Target, 4a-hydroxytetrahydrobiopterin dehydratase from Candidatus Adlerbacteria: MSRMGLFYIGWTTDIGGQKICRIFEFNNFVEAVRFVNEIATITEEAWHHPDVHIFYNKVVLDLTTHDVSGVSEKDYILAGKIDEISK

Starting minibinder: MREFTILPRPPYSVLSRFEEDGRTVYLVQMITRLVDGSYPPPAFESEDESLAREVYRAFEEGEFDELARVLNRQGNVEMVRNEDGSYTLRIFD

Co-folded model of the target and the binder:
Amino acid sequence: MSRMGLFYIGWTTDIGGQKICRIFEFNNFVEAVRFVNEIATITEEAWHHPDVHIFYNKVVLDLTTHDVSGVSEKDYILAGKIDEISK
Amino acid sequence: MREFTILPRPPYSVLSRFEEDGRTVYLVQMITRLVDGSYPPPAFESEDESLAREVYRAFEEGEFDELARVLNRQGNVEMVRNEDGSYTLRIFD
């Protein structure tokens, strides 16, 4: 069965199993950029960085562990920290 | 019914899979440029991997006439091209 919907979902794994992704939404561009700056701090501390895409008030984060060519526990740990910041 | 106007650029989407009640489900979350406001990204959900990949490719490649043809077969959505090149997307419950 196939359908269209409108909803936010938490972290999802891409079809190839290479990354986990989440879309975040903010009230405006300034708040989206603020969120990215907060993430920058924790990702430097962890030395593990997402790919970041900003589309106005939406931020898409992709997490992967390059040296294992896929998703690792590092990605899930960082995803949890990011979720706490987004609250 | 939700109705909104989308612009075909710049397109970005996320094709993912997850398990739900013992079934594998594929999801295409579409980041669209809106004229106004905000809403959750439109998402195509299907147990058919080939169909989800077709939707994903059509959206990523900007083939919105093809995307409309695929989506219009799904029964809960209408996607029509406007004279100015934008598209109207209507999603029904």
């Amino acid at each position: 069965m196939s359908r269209m919907g409108l909803f936010y979902i938490g972290w999802t794994t891409d079809i190839g199993g290479q990354k986990i992704c989440r879309i975040f939404e903010f009230n405006n561009f300034v708040e989206a950029v603020r969120f990215v700056n907060e993430i920058a701090t924790i990702t430097e501390e962890a030395w593990h960085h997402p790919d970041v895409h900003i589309f106005y008030n939406k931020v898409v984060l992709d997490l992967t562990t390059h040296d294992v060519s896929g998703v690792s526990e590092k990605d899930y740990i960082l995803a949890g920290k990011i979720d706490e910041i987004s609250k | 019914m939700r109705e909104f106007t989308i612009l075909p650029r710049p397109p970005y989407s996320v094709l993912s899979r997850f398990e739900e009640d013992g079934r594998t489900v594929y999801l295409v979350q579409m980041i669209t440029r809106l004229v106004d406001g905000s809403y959750p990204p439109p998402a195509f959900e299907s147990e058919d991997e080939s169909l989800a990949r077709e939707v994903y490719r059509a959206f990523e490649e900007g083939e919105f006439d093809e995307l409309a043809r695929v989506l219009n077969r799904q029964g809960n959505v209408e996607m029509v091209r406007n004279e100015d090149g934008s598209y109207t997307l209507r999603i029904f419950d």

The site spans the target's N-terminal stretch (Met1 to Tyr8), a loop (Thr12 to Ile15), and a strand surface including Cys21, Ile23, His53, Phe55, Val60 and Asp62. All structures and binding effects here are computed predictions, not experimental findings.

Each trial is compared with the baseline, the best design so far. Mutated residues belong to the binder, and the residues they touch belong to the target.

## Trial 1

Problem: Strand residue Ser16 grazes the target's Thr12 to Ile15, loop residue Glu47 grazes Met1, and helix residue Glu49 rests on Ile15. Say we engineer Ser16Ala + Glu47Tyr + Glu49Asn. Predicted gain, loss, or no real change in binding?

Solution: A large loss. The model finds no reliable binding arrangement, and the cause cannot be traced to one mutation.

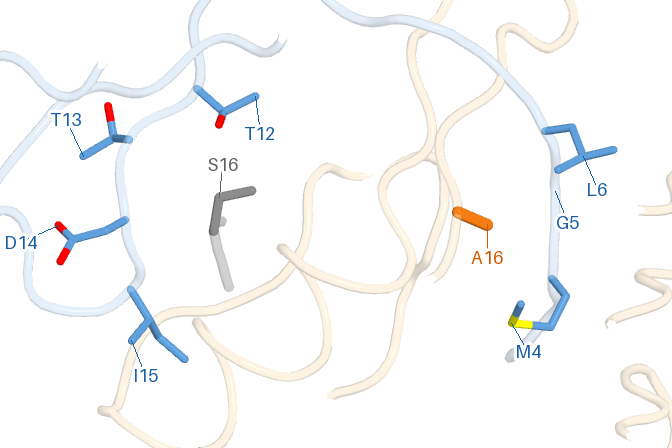
Ser16Ala overlaid on the baseline pose near target Thr12 to Ile15, with the old side chain gray, the new orange and the target blue. Here and below, any dashes link polar atoms that lie close in one sampled model; the text counts only contacts that most of the models share.

## Trial 2

Problem: Strand residue Leu15 pairs backbones with the target's Ile15 and packs against it. Would ordering Leu15Gln give a better predicted binder?

Solution: No, a much worse one, with no dependable pose. A polar amide probably supports this hydrophobic contact less well than leucine.

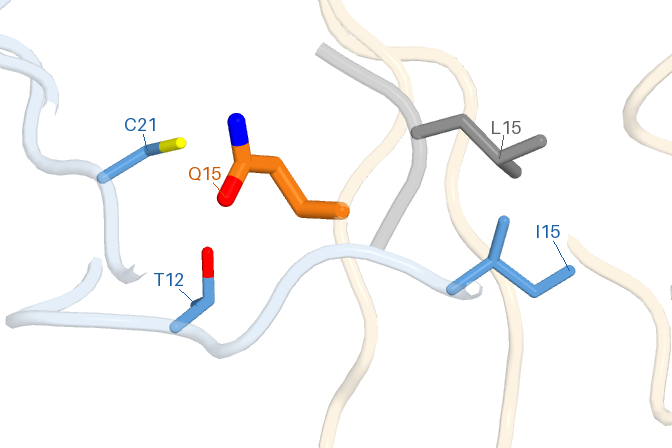
Leu15Gln overlaid on the baseline pose, with target Thr12, Ile15 and Cys21.

## Trial 3

Problem: In the binder's strands, Leu15 meets the target's Ile15, Leu27 meets Phe7 and Ile9, and Phe44 meets Ser2 and Met4. Does Leu15Ala + Leu27Phe + Phe44Trp strengthen predicted binding?

Solution: No, it weakens sharply, and the pose becomes uncertain. Lost packing at 15 or crowding by the larger rings could be responsible.

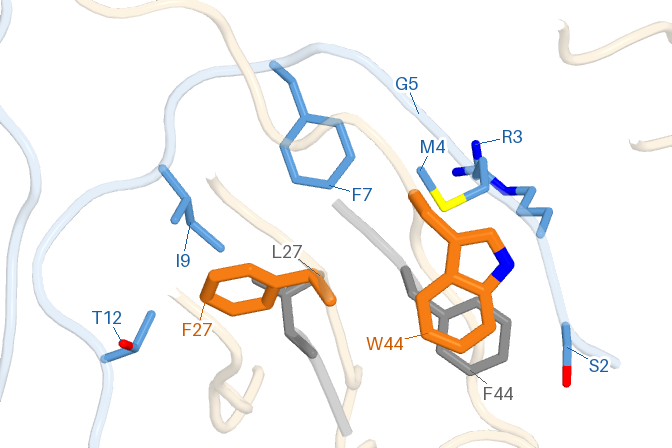
Phe44Trp and Leu27Phe overlaid on the baseline pose, with target Ser2, Met4, Phe7 and Ile9.

## Trial 4

Problem: Strand residues Met30 and Ser46 contact the target's Met4 and Ser2 respectively, the latter with a hydrogen bond; helix residue Arg53 touches Ile15. Say we introduce Met30Trp + Ser46Tyr + Arg53Met. Predicted gain, loss, or no real change?

Solution: Loss. Trp30 only brushes Met4, Tyr46 packs on Ser2 without the hydrogen bond, and Met53 leaves the target. Any of these could contribute.

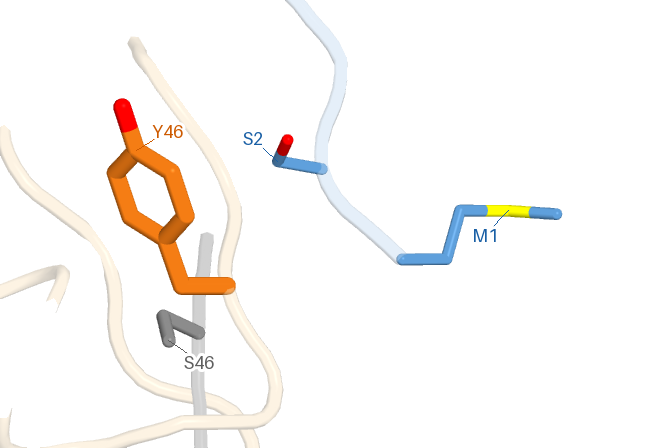
Ser46Tyr beside target Met1 and Ser2.

## Trial 5

Problem: Loop residue Tyr12 lies on the target's His53, Phe55 and Val60 and hydrogen-bonds to Asp62. Leu15 pairs with Ile15, while strand residue Glu45 pairs and forms a salt bridge with Arg3. Would Tyr12Leu + Leu15Phe + Glu45Lys make a better predicted binder?

Solution: No, a far worse one, which the model cannot place reliably. Leucine lacks tyrosine's hydroxyl and lysine may repel Arg3, but neither effect is isolated.

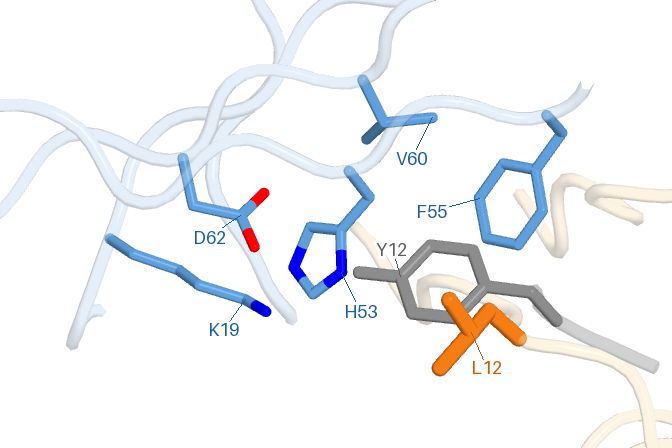
Tyr12Leu overlaid on the baseline pose, with target His53, Phe55, Val60 and Asp62.

## Trial 6

Problem: Strand residue Phe18 has no lasting target contact. Does Phe18Ile bring stronger predicted binding?

Solution: Yes, and it joins the baseline. Ile18 just reaches the target's Ile9, and binder Ile31 gains contact with Lys58. These small changes hardly explain the gain; perhaps a β-branched residue steadies the strand.

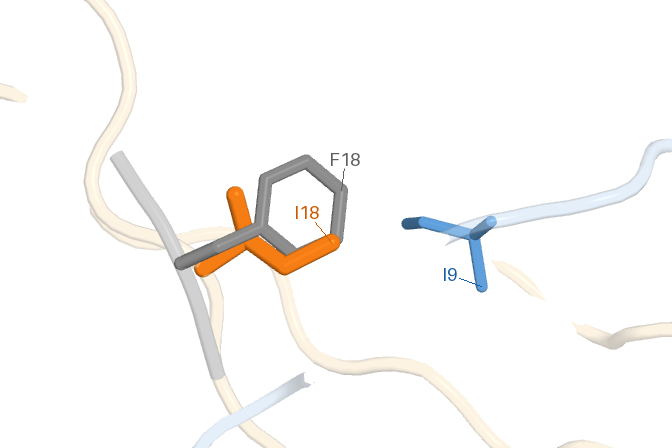
Phe18Ile beside target Ile9.

## Trial 7

Problem: Leu27 touches the target's Phe7; loop residue Ile31 covers Ile23, Phe55, Lys58 and Val60; strand residue Tyr39 skims Tyr8 and Glu25. Say we engineer Leu27Met + Ile31Met + Tyr39Arg. Predicted gain, loss, or no real change?

Solution: A large loss. Met27 adds Ile9 and Arg39 makes a backbone hydrogen bond to Glu25, but binder Met31 and Pro41 both lose Ile23. Uncovering that hydrophobic residue may outweigh the additions.

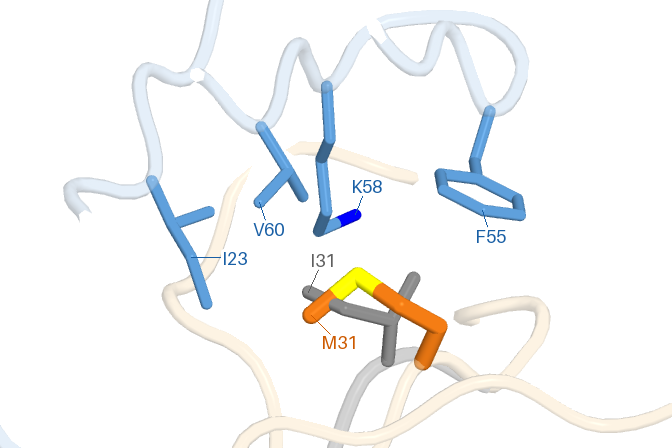
Ile31Met with target Ile23, Phe55, Lys58 and Val60.

## Trial 8

Problem: Strand residue Thr5 and helix residues Asn72 and Arg73 make no steady target contact. Would ordering Thr5Arg + Asn72Ser + Arg73Glu give a better predicted binder?

Solution: No, an equivalent one, so the baseline stays. The replacements also remain off the interface, which likely explains the tolerance.

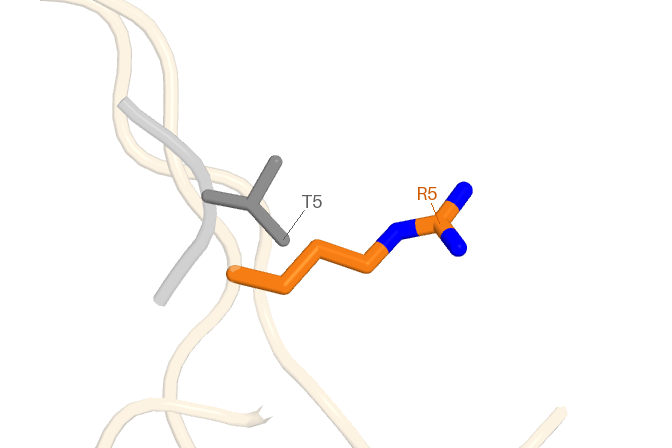
Thr5Arg, with no target residue close enough to draw.

## Trial 9

Problem: Met30 sits against the target's Met4. Does Met30His strengthen predicted binding?

Solution: No, it weakens. His30 loses Met4 and only grazes Phe7, while binder Arg2 and Phe4 lose the target's Leu6. A flexible, nonpolar chain seems to fit here better than a ring, consistent with Trp30 earlier.

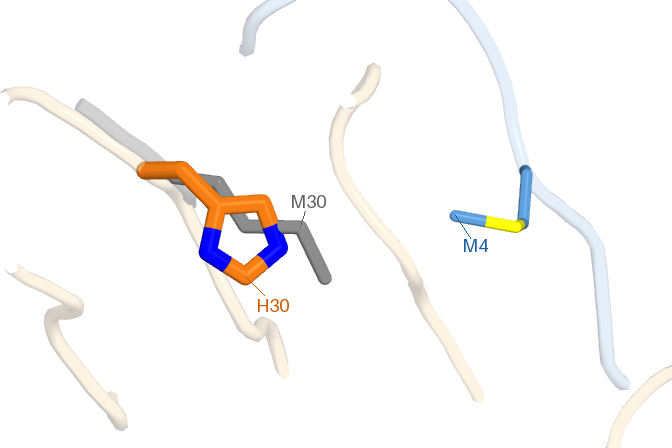
Met30His beside target Met4.

## Trial 10

Problem: Strand residue Thr32 grazes the target's Lys58, loop residue Pro42 packs against Leu6, and terminal Asp93 brushes Arg3. Say we introduce Thr32Val + Pro42Ala + Asp93Asn. Predicted gain, loss, or no real change?

Solution: No real change, and none is kept. Val32 and Asn93 lose their faint contacts, and Ala42 only skims the target's N-terminal stretch. The original contacts appear dispensable.

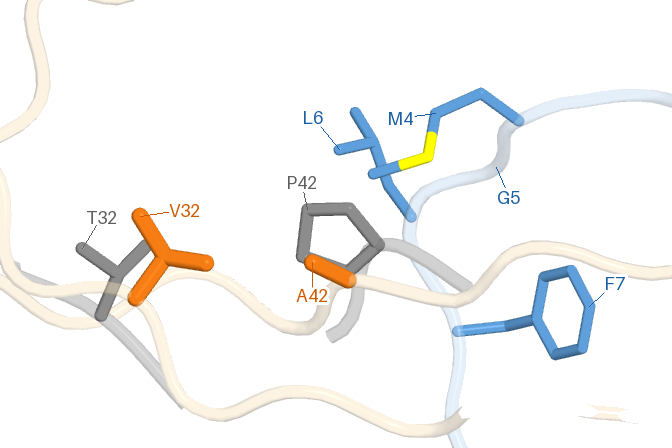
Pro42Ala and Thr32Val, with target Met4, Gly5, Leu6 and Phe7.

## Trial 11

Problem: Helix residue Arg73 is off the interface. Would Arg73Glu alone make a better predicted binder?

Solution: No, an equivalent one, and it is not kept. Glu73 finds no partner either, so the charge here seems to matter little.

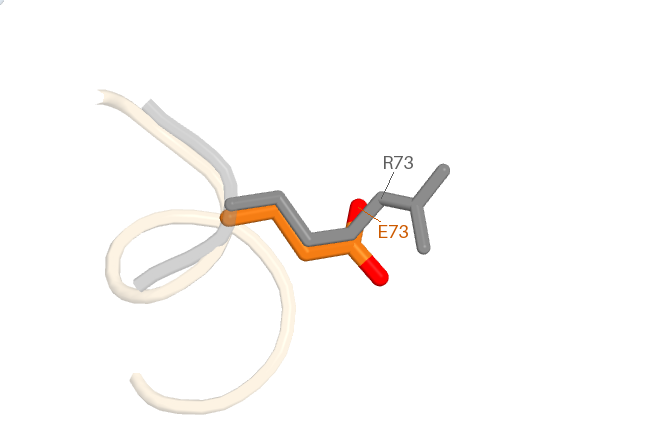
Arg73Glu, with no target residue near enough to show.

## Trial 12

Problem: Met30, Phe44 and loop residue Asn76 all touch the target's Met4. Phe44 also meets Ser2, while Asn76 meets Arg3 and hydrogen-bonds to Met4's backbone. Does Met30Ile + Phe44Met + Asn76Asp bring stronger predicted binding?

Solution: No, it drops steeply, and no trustworthy pose emerges. Reshaping so much of Met4's surroundings at once probably spoils its fit.

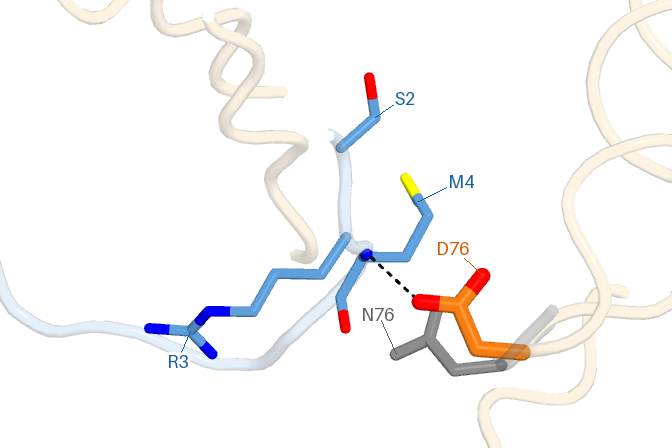
Asn76Asp with target Ser2, Arg3 and Met4.

## Trial 13

Problem: Strand residue Val14 touches the target's Cys21 and Ile23, strand residue Pro40 touches Leu6, Phe7 and Tyr8, and Asn72 has no steady partner. Say we engineer Val14Gln + Pro40Ile + Asn72Ser. Predicted gain, loss, or no real change?

Solution: Gain, and all three enter the baseline. Gln14 reaches Asp14, Lys19 and Cys21, while Ile40 and Ser72 make no steady contact. Binder Pro11 gains Phe55 and Tyr12 gains Cys21. A longer polar chain plausibly suits the charged rim, though the credit cannot be divided.

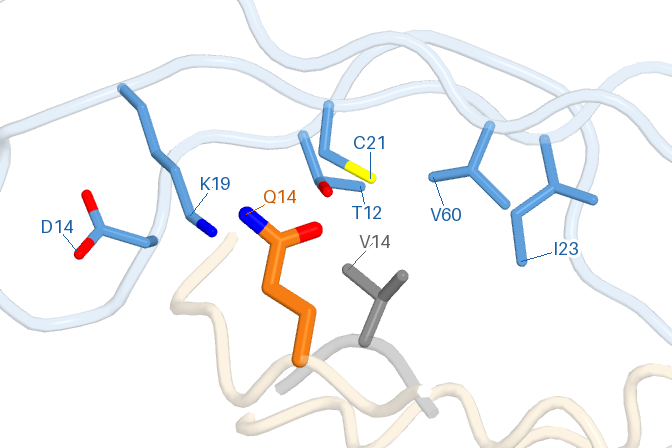
Val14Gln with target Asp14, Lys19, Cys21 and Ile23.

## Trial 14

Problem: Tyr39 now lies on the target's Phe55 and makes a backbone hydrogen bond to Lys58. Glu45 pairs with Arg3, and strand residue Ile91 packs against Met4 and Leu6. Would ordering Tyr39Glu + Glu45Tyr + Ile91Leu give a better predicted binder?

Solution: No, a much worse one. Tyr45 keeps the pairing and packs on Arg3, but Glu39 disengages and Leu91 loses Leu6. Reduced hydrophobic cover is a likely cause.

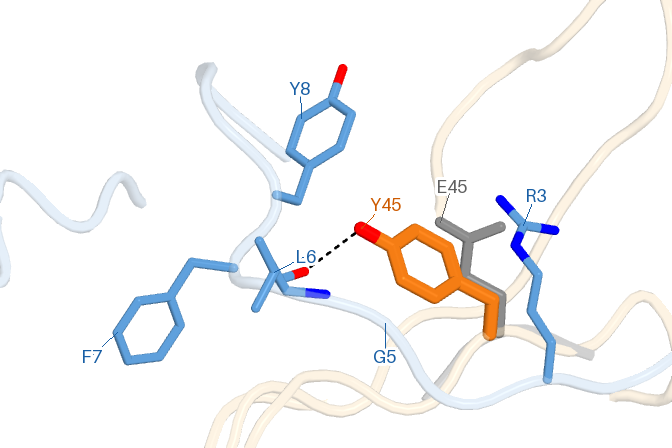
Glu45Tyr with target Arg3, Phe7 and Tyr8.

## Trial 15

Problem: Strand residue Gln29 touches the target's Tyr8 and Ile23 and hydrogen-bonds to Thr12. Strand residue Ala43 pairs with Gly5, and Ile91 meets Met4 and Leu6. Does Gln29Met + Ala43Leu + Ile91Phe strengthen predicted binding?

Solution: No, it weakens. Leu43 adds Phe7 and Ile9, and Phe91 adds Gly5, but Met29 retains only Ile23. The extra bulk may not repay the lost hydrogen bond and Tyr8 contact.

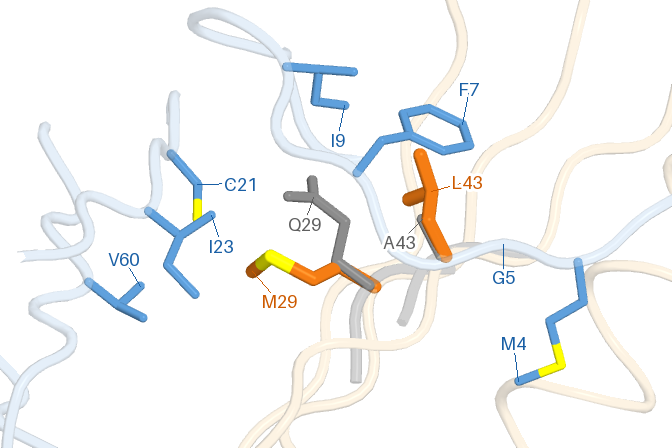
Ala43Leu and Gln29Met with target Gly5, Phe7, Ile9 and Ile23.

## Trial 16

Problem: Leu15 pairs and packs with the target's Ile15, Phe44 rests on Ser2 and Arg3, and Glu47 pairs backbones with Met1. Say we introduce Leu15Gln + Phe44Tyr + Glu47Ile. Predicted gain, loss, or no real change?

Solution: Loss. Tyr44 adds Met4 and a hydrogen bond to Ser2, but Ile47 loses the Met1 pairing. Gln15 keeps its Ile15 contacts, so glutamine can fit in this background, though perhaps less favorably than leucine. No single cause stands out.

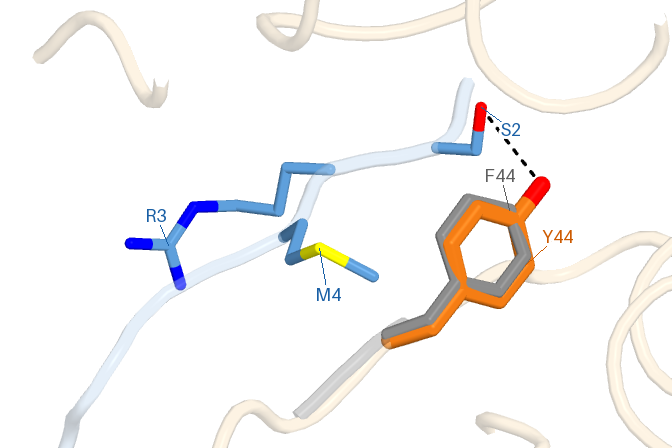
Phe44Tyr with target Ser2, Arg3 and Met4.

## Trial 17

Problem: Gln14 reaches the target's Asp14, Lys19 and Cys21, Glu45 pairs with Arg3, and Ile91 covers Met4 and Leu6. Would Gln14Ser + Glu45Asp + Ile91Asn make a better predicted binder?

Solution: No, a worse one. Asp45 forms a salt bridge with Arg3, but the short Ser14 only grazes Cys21 and the polar Asn91 disengages. The lost packing probably outweighs the new charge pair.

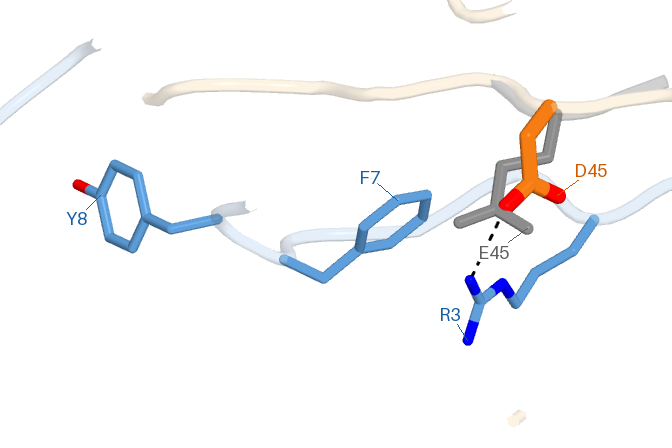
Glu45Asp with target Arg3, Phe7 and Tyr8.

## Trial 18

Problem: Terminal Asp93 now has no steady target contact. Does Asp93Glu bring stronger predicted binding?

Solution: No; it matches the baseline, which stays. Glu93 merely brushes the target's Arg3, likely too loosely to matter.

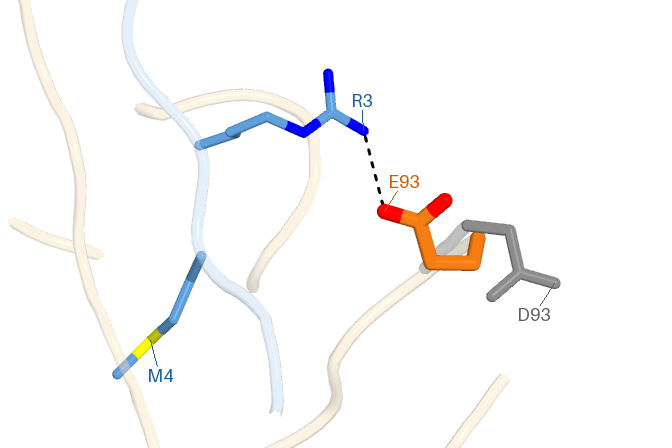
Asp93Glu near target Arg3 and Met4.

## What the predictions favor

The best design carries Val14Gln + Phe18Ile + Pro40Ile + Asn72Ser. It has a confidently modelled interface and is predicted to bind far better than the start.

Final sequence: MREFTILPRPPYSQLSRIEEDGRTVYLVQMITRLVDGSYIPPAFESEDESLAREVYRAFEEGEFDELARVLSRQGNVEMVRNEDGSYTLRIFD

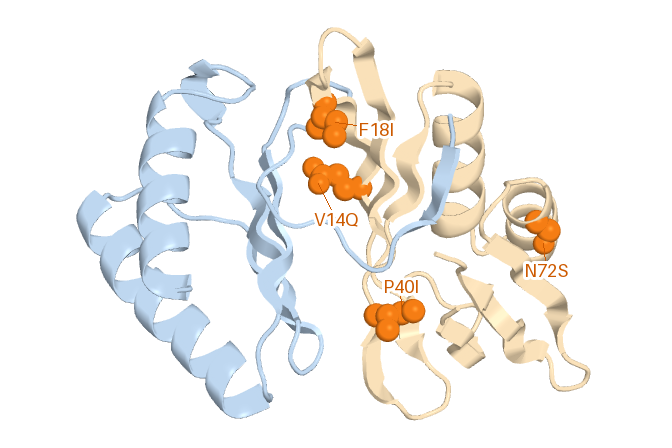
The final complex, with the target pale blue, the binder pale orange and the mutated side chains as orange spheres.

The predictions favor backbone pairing in two places: binder residues 43, 45 and 47 along the target's N-terminus, and 15 and 17 along its Thr13 to Ile15 loop. Single mutations support leucine over glutamine at binder position 15, isoleucine over phenylalanine at 18, and methionine over histidine at 30.

Other preferences are inferred from combined mutations. The target's Met4 and Leu6 appear to want fitted hydrophobic cover, including binder Ile91, and its Ile23, Phe55 and Val60 patch suits binder Ile31 and the aromatic Tyr12 and Tyr39. Polar groups are favored where they have partners: binder Tyr12 with Asp62, Gln29 with Thr12, Ser46 with Ser2, Asn76 with Met4's backbone, and the long Gln14 beside Asp14 and Lys19.

Avoid polar replacements at binder positions 15, 30 and 91, and avoid trading established contacts for extra bulk or a salt bridge. Changing the charge at binder positions 73 or 93 offers no predicted benefit.